# Building a small helical binder against a mixed greasy and charged helix surface

The chemical problem here is a surface that asks for two things at once. The target is a phosphohydrolase from Bdellovibrio, and the site lies mostly on its helices. A small apolar patch, made of leucine and alanine, sits among lysines, arginines and glutamates. A binder has to cover the greasy part without leaving the charged groups around it poorly matched. The binder is a 64-residue helical miniprotein, small enough that each contact residue matters.

Structures and outcomes alike are computed; nobody has checked any of these effects at the bench.

Target sequence: MMIENLLPFVKEIDRLKTIDRQTPIHVGGRVENTAEHSWHLAMTVLVFEKMSPVKLDINKAVKMALLHDIVEIDAGDVIIYGDQSSKKAKEALARERIFGLLPAEIGEDFKALWNEFEEGQCAEAKFVSAIDRFLPLYSNYLNGGYSWKNHNVKAGTVINKCEPPIASGLPELWTVAKKMIDESIASGNLQV

Starting binder sequence: NIEEIIKYLEYFQEGLDPPDEDELKVLVKDLKEQGYTEKQVSSILKDFGVDEEEIEELLEEIYN

A model of the two together, with the target as the first chain:
Amino acid sequence: MMIENLLPFVKEIDRLKTIDRQTPIHVGGRVENTAEHSWHLAMTVLVFEKMSPVKLDINKAVKMALLHDIVEIDAGDVIIYGDQSSKKAKEALARERIFGLLPAEIGEDFKALWNEFEEGQCAEAKFVSAIDRFLPLYSNYLNGGYSWKNHNVKAGTVINKCEPPIASGLPELWTVAKKMIDESIASGNLQV
Amino acid sequence: NIEEIIKYLEYFQEGLDPPDEDELKVLVKDLKEQGYTEKQVSSILKDFGVDEEEIEELLEEIYN
């Protein structure tokens, strides 16, 4: 295998830096991009590792965090509160194209990790998914409900979208998240 | 014509009317025209519940 055969993929993933999310960064007056999100998620996975209710393969979890949104190069970012109807089709097409830029022995391994994350059954996928749902909630808690207000999101919707993945992957994190939701309701930043 | 491919896959996913053999042939030809390999098309079709024997027949006809 020649290094030159890896370069098309290395070039392509640079495009994640151009995919804007709906969550502002805490300082700096702009929104987060998908590359930044993936980095922030991977770092938070490392920070929270010892809080996991079960032993994790942390290398696997970090890889899942870095790979999980790679399909957004083609599919774009679809917010959790928006329309999800074409997501599966767009992601399958993107998965095959993007990982297909790699030689098969590497591309198939990355594709298997991405698929395993999407299936959501292993401990690592559940842990990463919990943190992935928590980070935007925490951002809204810190910034006065920016995305919640922009999308007219109600507390019931936040709970319904966040509790299953967070409580499943990291139960102590749900306790913290629920307190943030309750405080956001009390402050008027999240409507009932 | 990636948008049409997305629409076909969405209809199949929703389970309202599974695509017939002719619709699947058009889908596979469209994927091939977009540059997807035989293996990639197989992976996509498996995700959407097309049985393996039918996939093999479609791929043999269109990629050979």
């Amino acid at each position: 295998m020649m290094i030159e055969n890896l370069l098309p993929f290395v070039k392509e993933i640079d495009r994640l830096k151009t995919i804007d999310r709906q969550t502002p960064i805490h300082v700096g007056g702009r929104v987060e991009n998908t590359a930044e999100h993936s980095w922030h998620l991977a770092m938070t996975v490392l920070v929270f590792e010892k809080m996991s209710p079960v032993k994790l393969d942390i290398n696997k979890a970090v890889k899942m965090a870095l790979l999980h949104d790679i399909v957004e190069i083609d599919a774009g970012d679809v917010i959790i509160y928006g329309d999800q109807s074409s997501k599966k089709a767009k992601e399958a097409l993107a998965r095959e194209r993007i990982f297909g830029l790699l030689p098969a022995e590497i591309g198939e391994d990355f594709k298997a990790l991405w698929n395993e994350f999407e299936e959501g059954q292993c401990a690592e996928a559940k842990f990463v998914s919990a943190i992935d749902r928590f980070l935007p909630l925490y951002s809204n808690y810190l910034n006065g409900g920016y995305s919640w207000k922009n999308h007219n999101v109600k507390a019931g919707t936040v709970i319904n979208k966040c509790e299953p993945p967070i409580a499943s992957g990291l139960p102590e994190l749900w306790t913290v998240a629920k307190k943030m939701i309750d405080e956001s309701i009390a402050s008027g930043n999240l409507q009932v | 014509n990636i948008e049409e491919i997305i629409k076909y896959l969405e209809y199949f996913q929703e389970g309202l009317d599974p695509p017939d053999e002719d619709e699947l042939k058009v889908l596979v030809k469209d994927l091939k025209e977009q540059g997807y390999t035989e293996k990639q098309v197989s992976s996509i079709l498996k995700d959407f519940g097309v049985d393996e024997e039918e996939i093999e027949e479609l791929l043999e006809e269109i990629y050979n």

In the starting model, binder helix 1 lays I2, I5, I6 and L9 against target L93, with E10 and Q13 further along at target S86 and K88. Binder helix 3 supplies K39, Q40, S43, I44, D47 and F48, and Y36 reaches in from the loop before it. This design is the first reference. Each trial changes the current reference, which moves only when a variant is predicted to beat it.

## Trial 1: I2V, L9F, K39R and F48W

In terms of binding the target, I2V, L9F, K39R and F48W together presumably make the binder far inferior to the reference, so the starting design stayed. In the reference, I2 and L9 covered target L93, L9 and F48 both touched A89, F48 also lay on K88, and K39 formed a salt bridge with E108. The model could not place the variant reliably, so its new contacts are unknown. One plausible strain is size: L9F and F48W both put bulkier rings into a packed area. The trial cannot say which substitution did the harm.

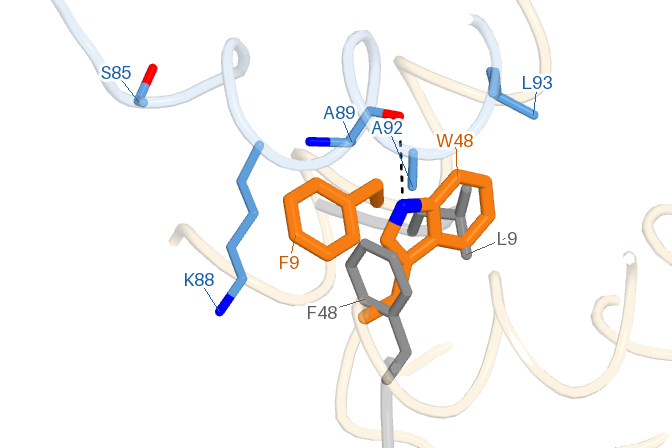
Binder substitutions F48W and L9F, with the old side chains in gray, the new ones in orange and target residues S85, K88, A89, A92 and L93 in blue. Throughout, dashed lines are the polar contacts of just the one model drawn; a bond that most other predictions lack is treated as absent in the text.

## Trial 2: I5V, L9I, S43T and F48L

As a variant of the reference, the I5V, L9I, S43T and F48L combination is predicted to be a much weaker binder of the target. The reference was kept. I5 and L9 had packed on target L93, F48 on K88 and A89, and S43 had hydrogen-bonded to R95 and E96. No dependable position emerged for the changed binder. F48L removes an aromatic ring and I5V trims a side chain, so reduced apolar coverage may have contributed, but the four effects cannot be separated.

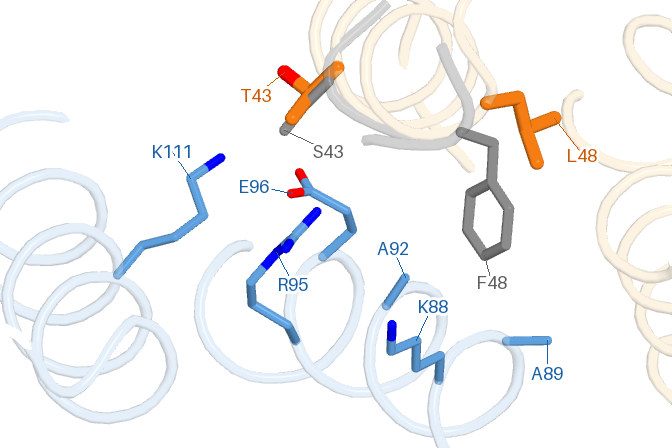
Binder substitutions S43T and F48L, shown with target residues K88, A89, A92, R95, E96 and K111.

## Trial 3: I2T and Q13M

If we introduce I2T and Q13M, what we should see, by prediction, is much looser binding. The reference did not change. Here the variant's contacts could be read: M13 still packed on target K88, as Q13 had, while T2 kept only a marginal touch on L93 where I2 had packed properly. Threonine is smaller and more polar than isoleucine, which probably suits a leucine neighbor less well. Even so, that one weakened contact hardly accounts for so large a drop.

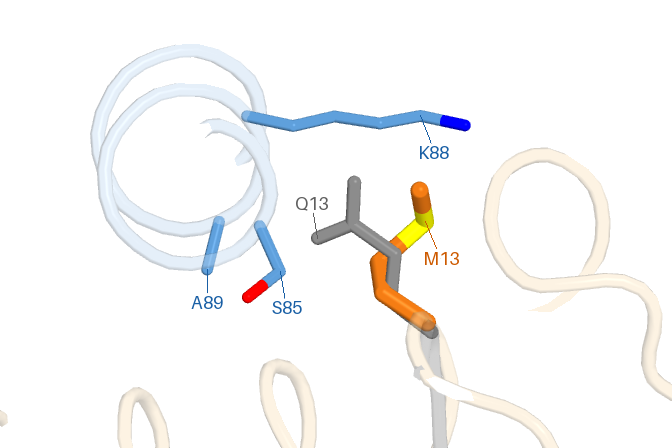
Binder substitution Q13M beside target residues S85, K88 and A89.

## Trial 4: I2E, I6V, E10W and Q13S

With I2E, I6V, E10W and Q13S, predicted binding weakens greatly, and the reference stood. All four residues are on binder helix 1. I2 and I6 had packed on target L93, I6 also on K90, E10 had packed on and hydrogen-bonded to S86, and Q13 had rested on K88. The variant's placement was too uncertain to show what replaced them. I2E is the easiest to fault, since it brings a negative charge to a leucine contact, though its share of the loss is not isolated.

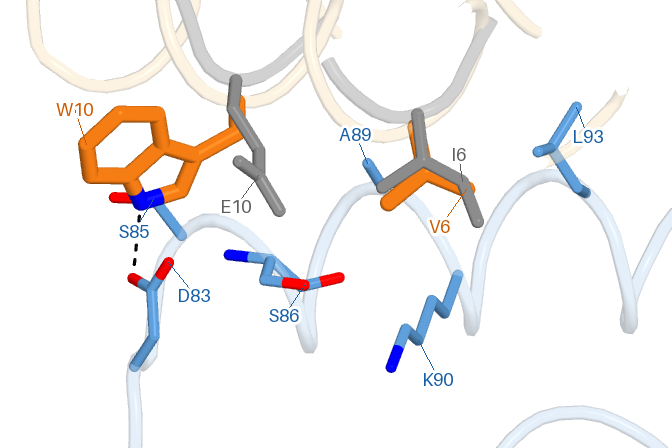
Binder substitutions E10W and I6V, with target residues D83, S85, S86, A89, K90 and L93.

## Trial 5: E10N, Q13D, L31M and S43W

The E10N, Q13D, L31M and S43W variant — a drop; it is predicted to bind the target far worse. The reference carried on unchanged. E10 had held target S86, Q13 had packed on K88, L31 had only grazed L93, and S43 had hydrogen-bonded to R95 and E96. The model gave no trustworthy arrangement for the variant. S43W swaps a small hydroxyl side chain for a large, mostly apolar one beside two charged residues, a likely source of trouble. Q13D should not be judged from this mixture.

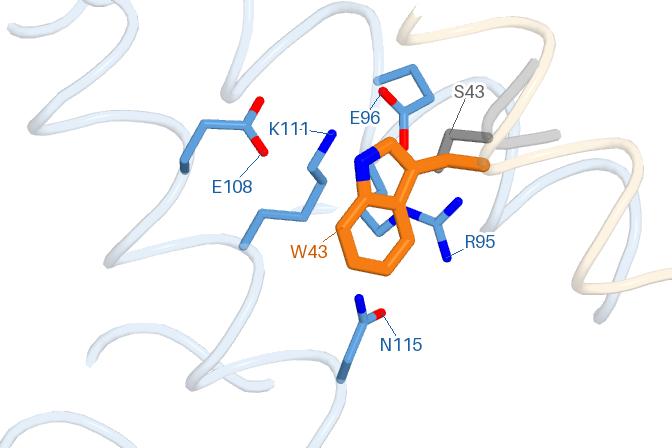
Binder substitution S43W near target residues R95, E96, E108, K111 and N115.

## Trial 6: Y36L and S43E

It seems that the Y36L and S43E variant would bind the target much less strongly than the reference, which was retained. Y36 had packed on target L93 and E96, and its side chain had hydrogen-bonded to the backbone of L93. S43 had hydrogen-bonded to R95 and E96. The variant's pose was not reliable enough to list contacts. Leucine cannot supply the hydrogen bond tyrosine made, and S43E may set a negative charge near E96; either could matter.

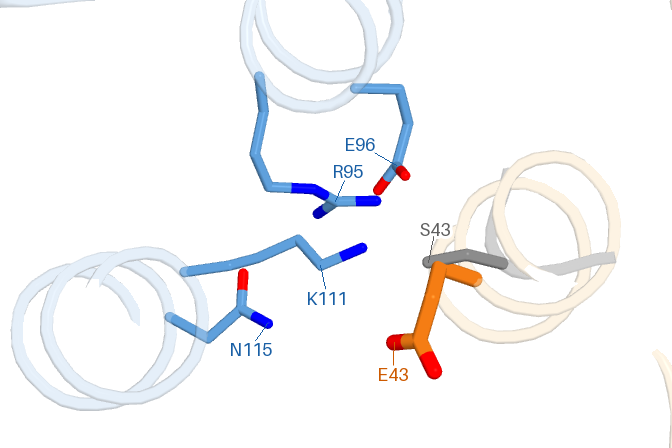
Binder substitution S43E with target residues R95, E96, K111 and N115.

## Trial 7: L9V and F48Y

In terms of binding the target, L9V with F48Y presumably makes the binder far inferior to the reference, which therefore held. Both replaced residues had packed on target A89, L9 also on L93 and F48 also on K88. Again the modelled position was too doubtful to interpret. Valine is smaller than leucine, and tyrosine adds a polar hydroxyl to a ring that had been making packing contacts. Those changes look modest for so large a predicted loss, and the contacts do not explain its size.

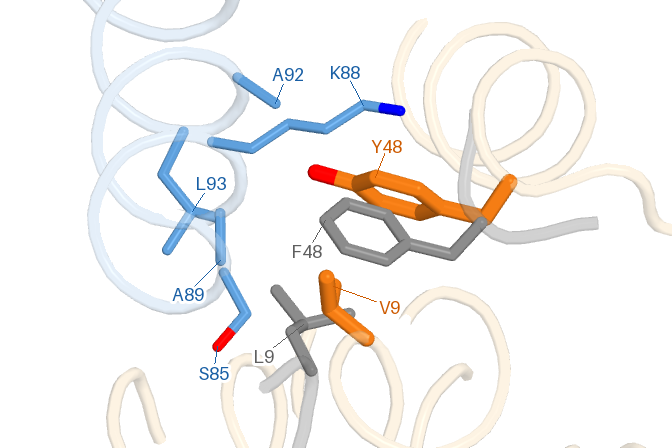
Binder substitutions F48Y and L9V around target residues S85, K88, A89, A92 and L93.

## Trial 8: E10S, K39M, I44L and D47A

As a variant of the reference, the E10S, K39M, I44L and D47A combination is expected to be a much weaker binder of the target. The reference remained in place. K39 had paired with target E108 and D47 with R95, while E10 had held S86 and I44 had packed on E96. The variant settled into no reliable pose. K39M and D47A each remove a charge that had an opposite partner, a reasonable but unisolated explanation. D47's hydrogen bond to K88 came from its backbone, so alanine does not remove the group that made it.

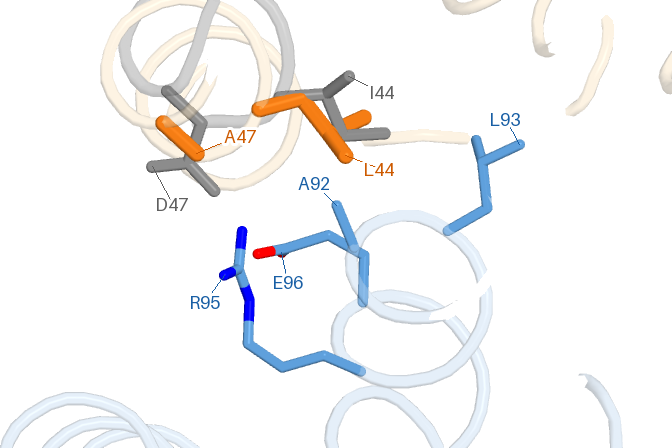
Binder substitutions I44L and D47A beside target residues A92, L93, R95 and E96.

## Trial 9: E10T and Q40Y

If we introduce E10T and Q40Y, the prediction is much looser binding, and the reference was not replaced. The side chain of Q40 had hydrogen-bonded to the backbone of target E96 and packed on the same residue; E10 had contacted S86. Where the variant would sit was unclear. Tyrosine is bulkier than glutamine and lacks its amide, so it may not fill the same role. E10T changed too, so the loss is not Q40Y's alone to explain.

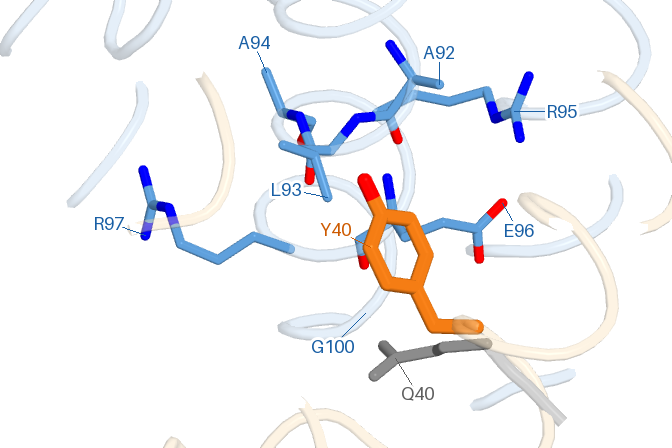
Binder substitution Q40Y, with the variant laid onto the earlier design's pose, and target residues L93, A92, A94, R95, E96, R97 and G100.

## Trial 10: E10V and Q34E

With E10V and Q34E, predicted binding improves, and this variant became the new reference. V10 still packed on target S86 but gave up the hydrogen bond E10 had made there. Position 34 had no steady target contact before or after. A compact apolar side chain may suit this spot without needing a polar partner, but the contact list alone shows a loss, not a gain. Q34E may have helped indirectly, and the pair was not split.

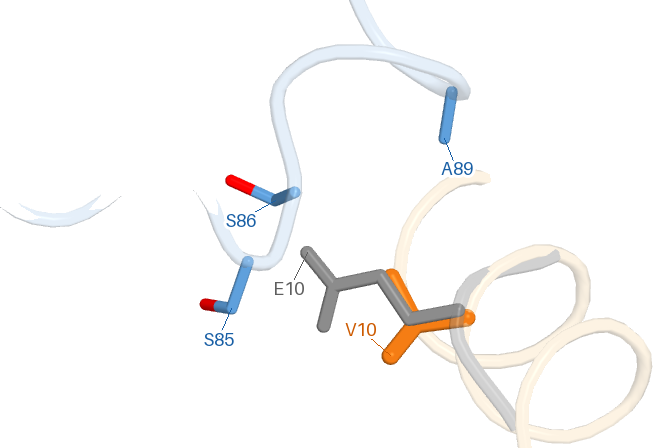
Binder substitution E10V with target residues S85, S86 and A89.

## Trial 11: I6T and Q13D

The I6T and Q13D variant — a drop; it is predicted to bind the target worse than the reference, which still carried V10 and E34. D13 kept the packing on target K88 and added a salt bridge to it. T6 stayed on K90 but lost the contact with L93 that I6 had made. The likely reading is that a smaller, more polar residue at position 6 cost more than the new charge pair returned.

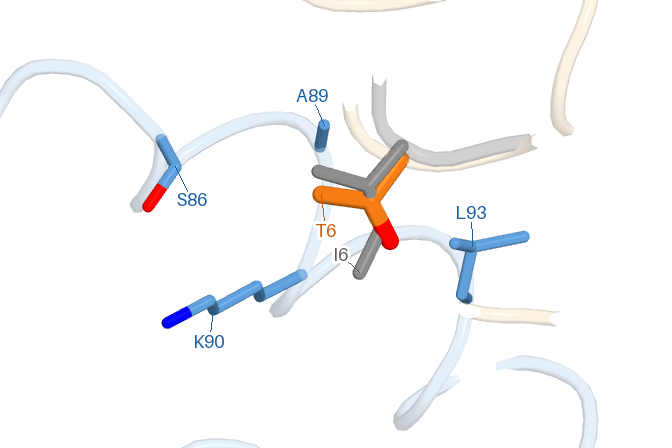
Binder substitution I6T near target residues S86, A89, K90 and L93.

## Trial 12: L31A and D47E

It seems that the L31A and D47E variant would bind the target much less strongly than the reference, so V10 and E34 again went forward alone. L31 had barely met target L93. D47 had made a salt bridge with R95, plus a backbone hydrogen bond to K88. No solid pose was found for the variant. Glutamate keeps the charge but is longer, so side-chain length may matter at 47; L31A clouds that inference.

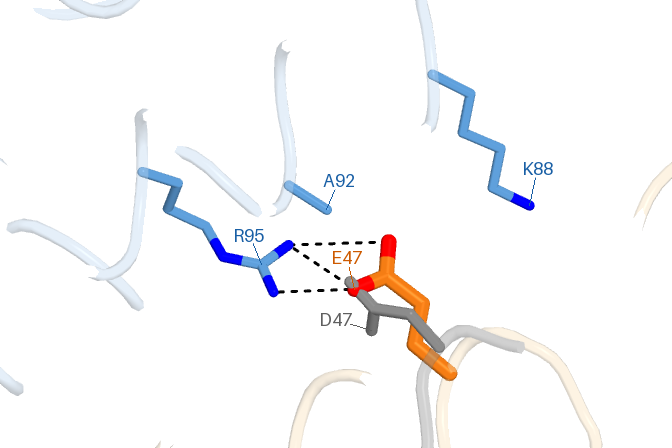
Binder substitution D47E with target residues K88, A92 and R95.

## Trial 13: F12I, Q13D, G15S and E38A

In terms of binding the target, F12I, Q13D, G15S and E38A together presumably make the binder superior to the reference, and all four were carried forward. D13 packed on target K88 and formed a salt bridge with it, where Q13 had only packed. The other three positions had no steady target contact in either version. Opposite charges meeting at K88 offer a sensible reason for the gain, but the three companions may have contributed through the binder itself.

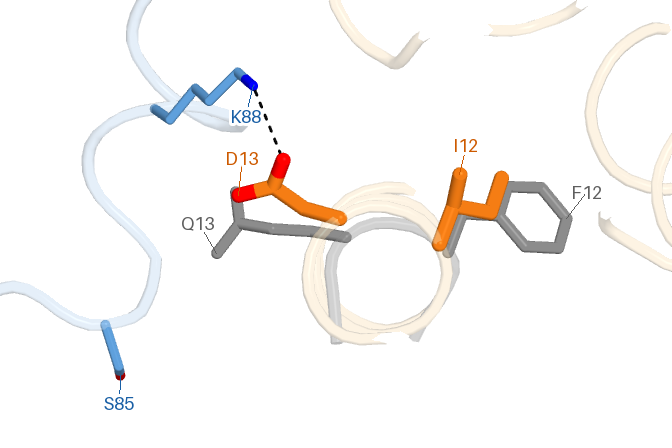
Binder substitutions Q13D and F12I beside target residues S85 and K88.

## Trial 14: K25R and E52D

As a variant of the reference, K25R with E52D is predicted to be an equally effective binder of the target. With no gain to bank, the reference stayed as it was. Neither position had a steady target contact before or after, and each substitution preserved its charge. That fits a neutral result.

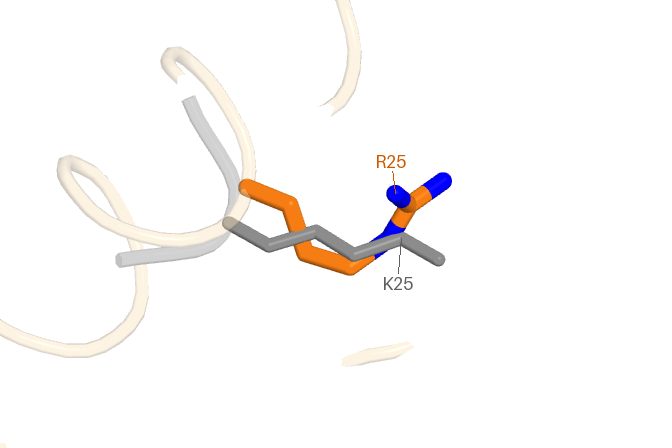
Binder substitution K25R, with no target residue close enough to be drawn.

## Trial 15: I6L and Y36F

If we introduce I6L and Y36F, what we should see, by prediction, is looser binding; the reference was kept. L6 held target K90 and L93 and gained A89, yet I2 lost its packing on L93. F36 still packed on L93 and E96 but no longer hydrogen-bonded to the L93 backbone, since phenylalanine lacks tyrosine's hydroxyl. That missing bond is a likely cost, though the disturbance at I2 may count as well.

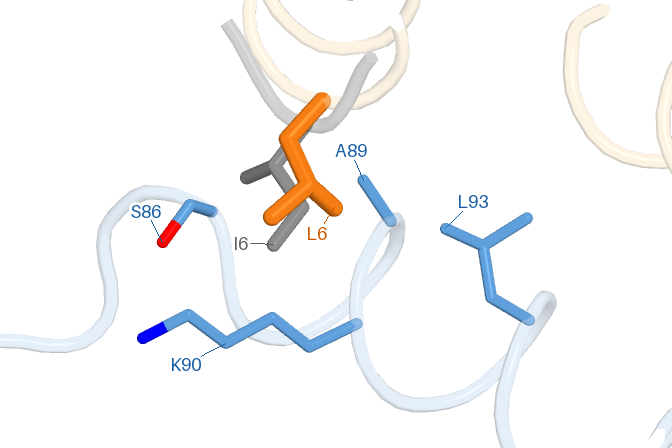
Binder substitution I6L with target residues S86, A89, K90 and L93.

## The best design and what this target wants

The best design overall is the reference set in trial 13, carrying E10V, F12I, Q13D, G15S, Q34E and E38A. It is predicted to bind better than the starting design.

Best binder sequence: NIEEIIKYLVYIDESLDPPDEDELKVLVKDLKEEGYTAKQVSSILKDFGVDEEEIEELLEEIYN

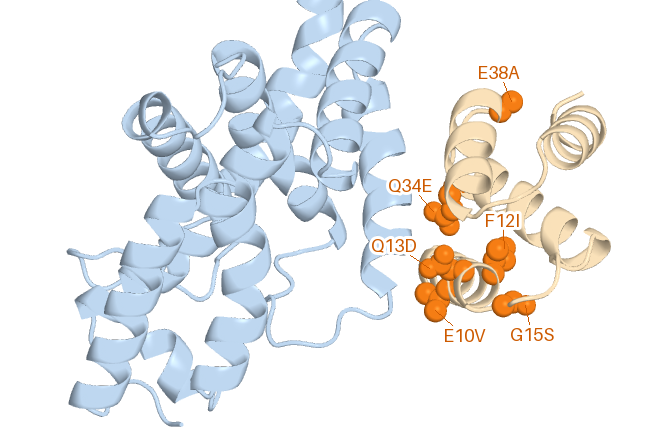
The whole final complex, with the target in pale blue, the binder in pale orange and the side chains that differ from the start as orange spheres.

The predictions favor an apolar face on helix 1. I2, I5, I6 and L9 gather on target L93, and every replacement tried there belonged to a losing combination, including close relatives such as valine. Polar or charged residues look least suitable, though no single swap was tested alone.

Next to that face, position 10 accepts valine against S86, while position 13 seems to suit aspartate, which can pair with K88. Q13D also appeared in two losing sets, so it does not rescue poor changes elsewhere.

On the other side, the predictions favor keeping Y36, whose side chain both packs and hydrogen-bonds, and the polar residues Q40 and S43 near E96 and R95. D47 pairs with R95, and neither alanine nor glutamate replaced it successfully. I44 and F48 supply packing; leucine at 44, and tryptophan, leucine or tyrosine at 48, all came in losing mixtures. K39 is less certain: its changes fell in losing sets, but its salt bridge with E108 is not among the final design's contacts.

The broad lesson is to keep the apolar contacts on L93 and A89, match charge at K88 and R95, and avoid bulky or polarity-reversing changes in the middle of the interface. Away from the contacts there is more freedom, as K25R and E52D suggest.